# Mutating a nanobody against 6-carboxy-5,6,7,8-tetrahydropterin synthase

Target, a bacterial 6-carboxy-5,6,7,8-tetrahydropterin synthase: MAEYKIVVEKDYLVFACGHFITYEGSCETLHGHNYRARVELEGDLDENYYVWDFVSLKRLMRRLVDEMDHRMLLPLQNPALTLREEDGHVHVLYKDRRYVFPKQDVAFLPIPNTTAEMLARYLLGRVRDELRKLGGGRLKALAVEVEESFGQSGWCRERMSD

Starting nanobody: QVQLQESGGGLVQPGGSLRLSCAASGFTFDYTAYSWVRQAPGEGREWVSSITNDGTSAYYADSVKGRFTIARDNVKNTLYLLMDSLKSDDTAVYYCARLDYSSQELSWGQGTQVTVSS

Predicted starting complex, target first:
């Protein structure tokens, strides 16, 4: 029996962001990437012989990356960071290091660290939830890849349940 | 509209315990963050704890780790914060907060006062 998959990977599915990673008792110096997102849907064909409509999927992906584009990414669930909001500014503390960002420059994400893998997991969850609203019961699996630089990407795949 | 209602605050001695509750309504628990955030007098709002949508992972600020426990009941749509070994530095108004990831808007309850005083 044939298995079907579609892939969307476009040059415009980019979110240029600042970030840093905490690891092993340290925290990277603030830097940025031009992240690029790729989405894969696996599933059965509809009455028009599509897994999913490319136009609607591209529009969804563009909206999701635009929400993060030109933002400082902050991992809301990172235990090593102290996050405070005061007077329209977000204060980020790591030991004796302090950053202050205007709130509009920040995107809080529900992840413990802004690794490529966790960004892929975040986008996967967003795509999954949106596709379920649109009647995605034929979908069997969903995957998102986030490329942080050429040849370096994180990947997350999830089987869809009814 | 999103509605959050905190309760369970009060006056307690150092070393004491409290259980905070947050009743949530007007939305589903989809890709949003539910957190406890506190505001001490004269300070900004400090993120204290959060829990994943499915309740499987919890995160704590270092200042409360080992003393506070976040939990949620998805049937009752209620978020909890169990606070043990309370210190005077924990004195603050405690808010339940919901973050909408698409807009980055935060929704807050009215807060519940916790006062730790000897």
């Amino acid at each position: 029996m044939a298995e079907y998959k579609i892939v969307v990977e476009k040059d415009y599915l980019v979110f240029a962001c600042g970030h840093f990673i905490t690891y092993e008792g340290s925290c990277e110096t603030l830097h940025g990437h031009n992240y690029r997102a790729r989405v894969e849907l696996e599933g059965d064909l509809d009455e028009n012989y599509y897994v999913w409509d490319f136009v609607s999927l591209k529009r969804l992906m563009r909206r999701l990356v635009d929400e993060m584009d030109h933002r400082m990414l902050l991992p809301l669930q990172n235990p090593a960071l102290t996050l405070r909001e005061e007077d329209g500014h977000v204060h980020v503390l790591y030991k004796d290091r302090r950053y202050v960002f205007p709130k509009q420059d920040v995107a809080f994400l529900p992840i413990p660290n802004t690794t490529a893998e966790m960004l892929a997991r975040y986008l996967l969850g967003r795509v999954r939830d949106e596709l379920r609203k649109l009647g995605g019961g034929r979908l069997k699996a969903l995957a998102v890849e986030v490329e942080e630089s050429f040849g370096q990407s994180g990947w997350c795949r999830e089987r869809m349940s009814d | 509209q999103v509605q959050l209602q905190e309760s369970g605050g009060g006056l307690v001695q150092p070393g004491g315990s409290l259980r905070l509750s947050c009743a949530a309504s007007g939305f589903t628990f989809d890709y949003t963050a539910y957190s406890w955030v506190r505001q001490a007098p004269g300070e900004g709002r400090e993120w204290v704890s959060s829990i994943t949508n499915d309740g499987t992972s919890a995160y704590y600020a270092d200042s409360v780790k080992g003393r506070f426990t976040i939990a949620r009941d998805n049937v009752k749509n209620t978020l909890y914060l169990l606070m043990d070994s309370l210190k005077s530095d924990d004195t603050a108004v405690y808010y339940c907060a919901r973050l909408d990831y698409s807009s980055q808007e935060l929704s807050w309850g009215q807060g519940t006062q916790v006062t730790v005083s000897s």

The site on the target included two strand segments (T82–E86 and V106–F108), loop residues such as Q77 and P110, and helical residues such as E67, R121, Y122, R126 and D129. Numbering runs sequentially along each chain and follows no antibody scheme. None of these nanobodies was made or assayed; all structures and outcomes were computed.

## 1. Q104M

In CDR3, Q104 lay against target A107 and F108 and hydrogen-bonded to the F108 backbone. The predicted outcome of Q104M was no real change in binding. Methionine touched target E67 and A107, and its main chain bonded to that of F108, which may explain why glutamine was dispensable. The mutation was not kept.

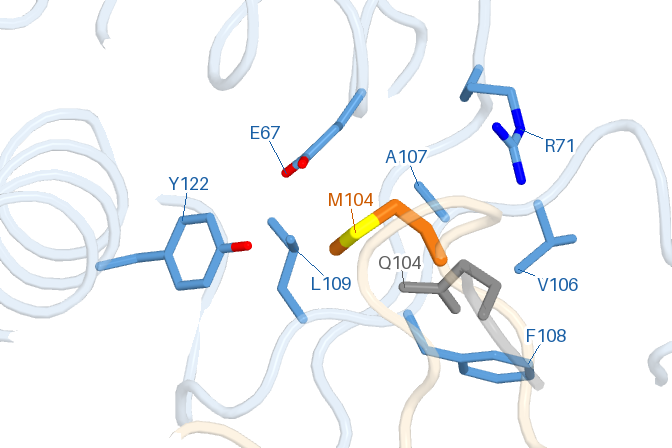
Q104M near target E67, A107 and F108, with the old side chain gray, the new one orange and target residues blue. In every panel, a dashed line is a polar contact in that particular model; a bond that most other predictions lack is treated as absent in the text.

## 2. L99T

L99, also in CDR3, rested on target F108. Predicted binding for the L99T variant was far weaker than for the running best, still the starting design. No reliable pose emerged, but the shorter, more polar threonine plausibly left the aromatic ring poorly covered.

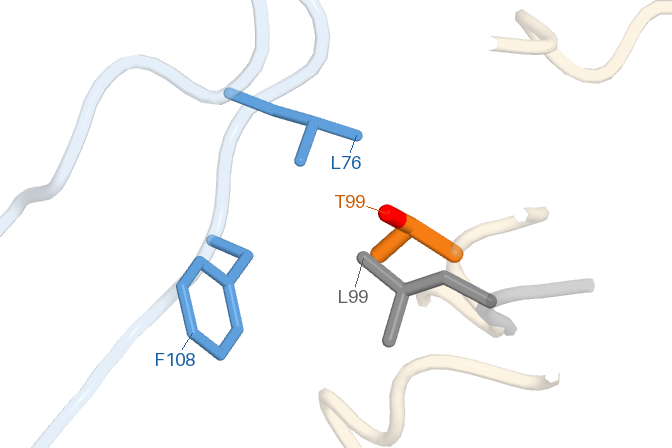
L99T beside target L76 and F108.

## 3. Y101G

Y101 in CDR3 contacted target P110 and Y122. Y101G was predicted to disfavor complex formation. The variant could not be placed with confidence; removing the whole side chain may have both lost nonpolar contact and loosened the loop.

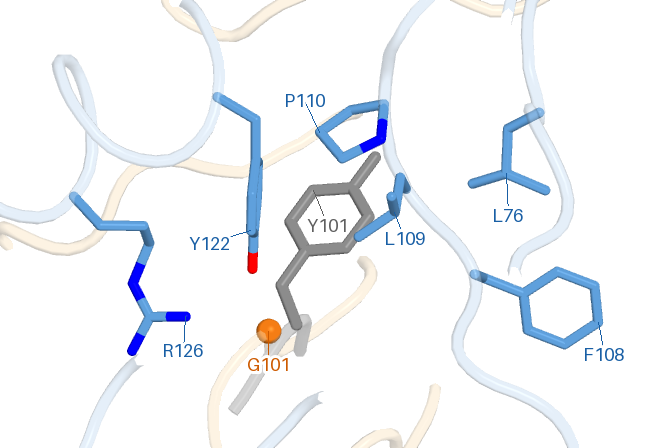
Y101G with target P110, Y122 and R126.

## 4. Y31N and Y59T

Y31 in CDR1 touched target P110, Y122, G125, R126 and D129, while Y59 in CDR2 touched target Q77 and P112. The double mutant was expected to bind less avidly than the running best. Its pose was uncertain. Lost aromatic packing was a possible cause, though neither mutation could be blamed individually.

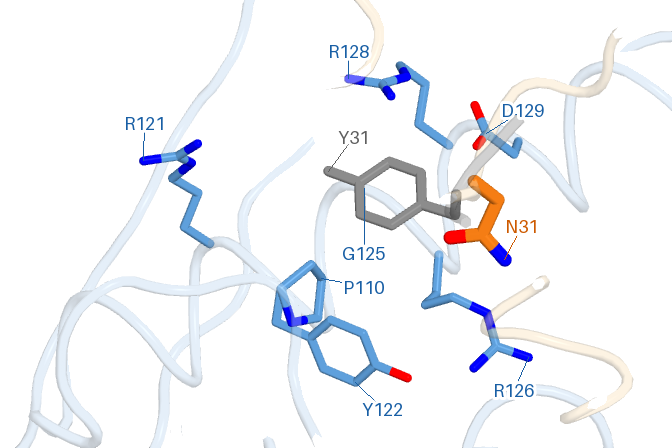
Y31N, laid onto the earlier design's pose, near target P110, Y122 and D129.

## 5. Y59R

Here arginine replaced the ring lying against target Q77 and P112. Y59R severely impaired modelled binding. No dependable contacts could be read, but a flexible, charged chain was probably a poor substitute for a flat ring on this uncharged patch.

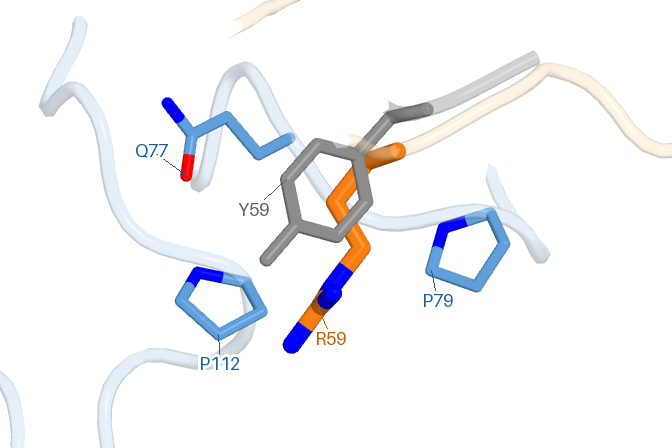
Y59R beside target Q77, P79 and P112.

## 6. Y101A

Y101A trimmed the side chain on target P110 and Y122 to a methyl group. In predicted binding, this variant matched the running best, and it was not adopted. Alanine still touched target Y122. The contrast with glycine suggested that a small contact and a less flexible backbone sufficed here.

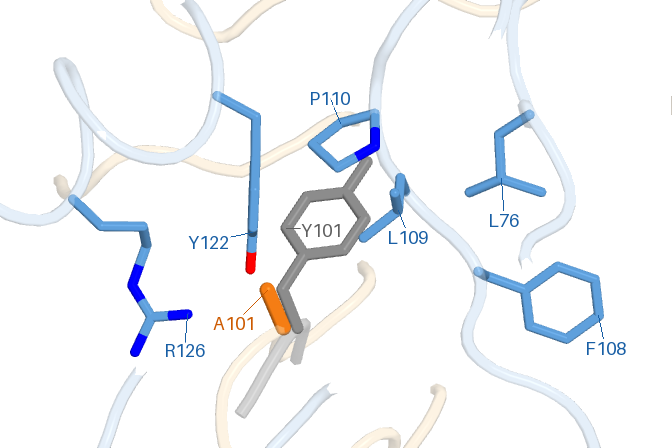
Y101A with target P110 and Y122.

## 7. Y59K

Lysine took the place of the CDR2 tyrosine that met target Q77 and P112. The computed outcome was a large loss of binding. As with arginine, there was no trustworthy pose, reinforcing the inference that long, positive side chains suited this position badly.

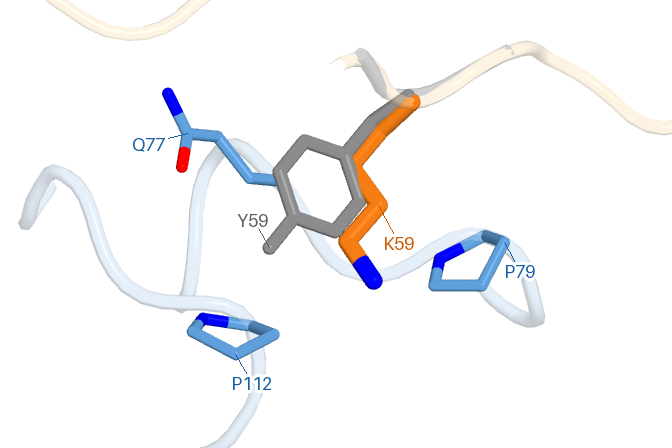
Y59K, superimposed on the earlier design's pose, near target Q77, P79 and P112.

## 8. L106F

L106 in CDR3 only grazed target K103. Predicted binding for the L106F variant was stronger than for the running best. Phenylalanine reached target F108, and this aromatic pairing probably helped. Elsewhere, binder Y59 exchanged contact with target P112 for N78 and P79, and hydrogen-bonded to the target L81 backbone. This variant became the running best.

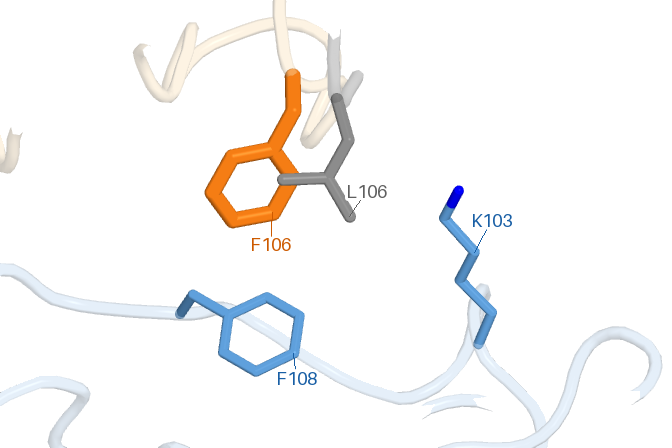
L106F with target K103 and F108.

## 9. S50M and L99F

S50 in CDR2 hydrogen-bonded to target Q77, and binder L99 sat against target F108. Together, S50M and L99F were predicted to disfavor complex formation strongly. The binding geometry was unresolved. Methionine lacks serine's hydroxyl, and phenylalanine may have crowded F108; either or both could have been responsible.

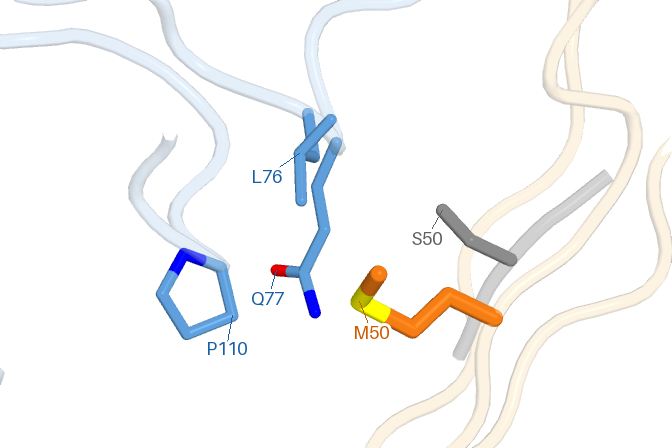
S50M near target L76, Q77 and P110.

## 10. Y31D and I51N

Y31 now touched target P110 and Y122, with a backbone hydrogen bond to target D129; I51 in CDR2 merely brushed target Q77. The double mutant was expected to bind more avidly than the running best, and both mutations were carried forward. N51 remained marginal, while D31 lay against the like-charged target D129. These contacts did not explain the gain, and neither mutation was tried alone.

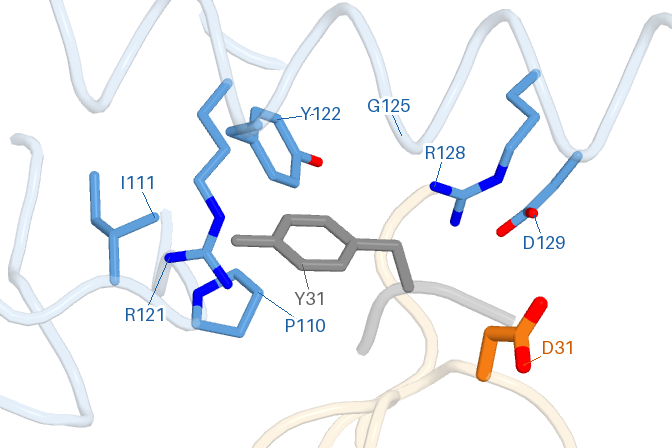
Y31D among target Y122, R128 and D129.

## 11. Y101L

In the running best, Y101 contacted target P110, Y122 and R126. Y101L improved predicted binding and was retained. Leucine kept the same partners, while neighboring binder S102 gained hydrogen bonds to target E67 and R126. The smaller hydrophobic side chain may have let the loop settle without sacrificing packing.

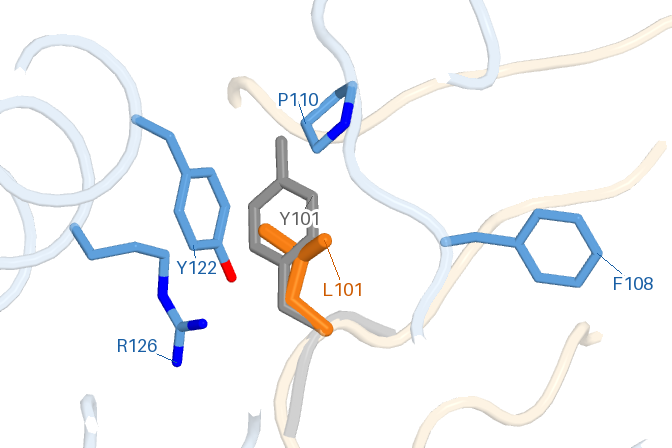
Y101L beside target P110, Y122 and R126.

## 12. T56S

T56 in CDR2 made only glancing contact with target R121. T56S equalled the running best in computed binding and was set aside. Serine had no persistent partner, suggesting that the lost methyl group had contributed little.

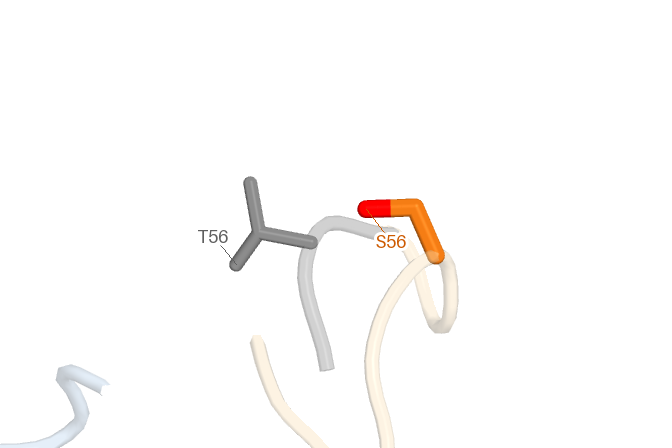
T56S, with the old binder laid onto the new pose and no target residue close enough to draw.

## 13. D54W

D54 in CDR2 formed a salt bridge with target R121. The predicted outcome of D54W was essentially unchanged binding. Tryptophan spread over target P110, Y122, G125 and R126, and binder W47 gained contact with target L76. However, the R121 bridge disappeared, as did one between binder E46 and target R84. Added packing apparently offset lost charge pairing, and D54 stayed.

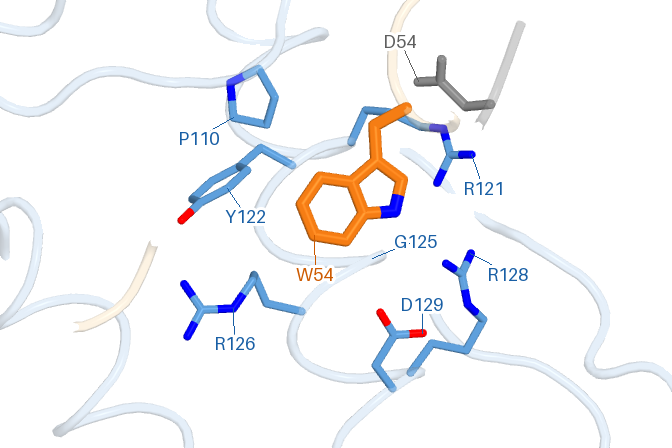
D54W among target P110, R121, Y122 and R126.

## 14. D31Y and A33L

D31, though still near target D129, formed a salt bridge with target R128 in the running best. Its CDR1 neighbor A33 scarcely reached target L76, Q77 and P110. Modelled binding for the double variant was weaker than for the running best. Yet Y31 packed against target Y122, G125 and R126, and L33 against the residues alanine had skimmed. Losing the salt bridge or crowding position 33 may have outweighed these contacts.

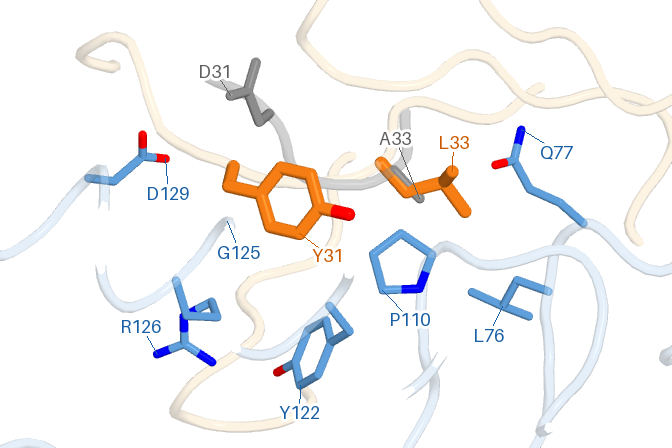
D31Y and A33L with target L76, Q77, P110, Y122 and R126.

## 15. A58T and L101P

A58 in CDR2 lightly touched target Q77, while binder L101 lay on target P110, Y122 and R126. The pair was predicted to leave complex formation about the same. T58 stayed peripheral, and P101 kept target Y122 and R126 but lost P110. New contacts may have compensated: binder A33 met target P110, binder W47 met target L76, and binder E43 formed a salt bridge with target R84. Neither mutation was kept.

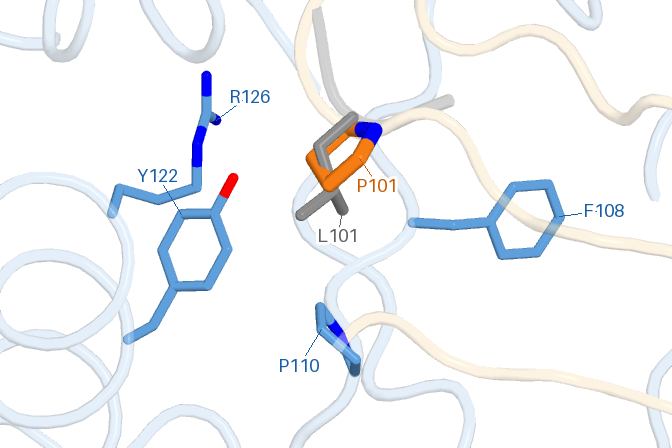
L101P near target P110, Y122 and R126.

## What the target wants from a binder

The best design carried Y31D, I51N, Y101L and L106F, and was predicted, with a confident interface, to bind far better than the start.

Final sequence: QVQLQESGGGLVQPGGSLRLSCAASGFTFDDTAYSWVRQAPGEGREWVSSNTNDGTSAYYADSVKGRFTIARDNVKNTLYLLMDSLKSDDTAVYYCARLDLSSQEFSWGQGTQVTVSS

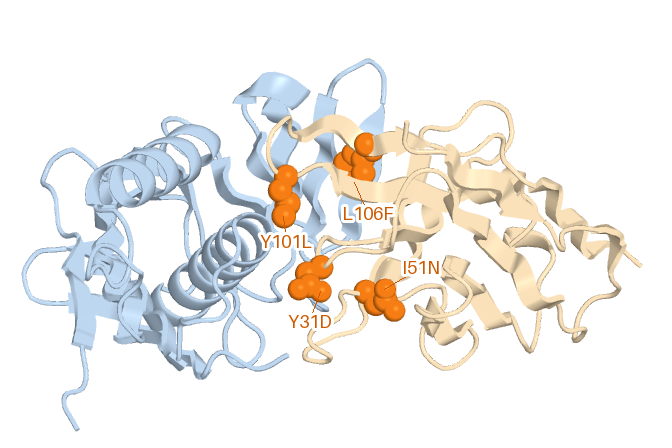
The final complex, with the target pale blue, the binder pale orange and side chains differing from the start as orange spheres.

The predictions favored a hydrophobic CDR3 face: L99 and aromatic F106 against target F108, and L101 against target P110, Y122 and R126, with S102 supplying hydrogen bonds alongside. In CDR2 they favored tyrosine at 59 on the target's Q77 loop, to which binder S50 and S57 also hydrogen-bonded. Framework R45 and W47 made backbone bonds to target E85 and L83. Acidic binder residues D31, E46 and D54 paired with target R128, R84 and R121, respectively, although D31 was favored only together with N51, and D54 was replaceable by tryptophan.

The predictions disfavored arginine or lysine at 59, threonine at 99 and glycine at 101, along with the pairs Y31N/Y59T, S50M/L99F and D31Y/A33L. Extra bulk was favored at 106, where it reached an aromatic partner, but more contact alone did not reliably improve predicted binding.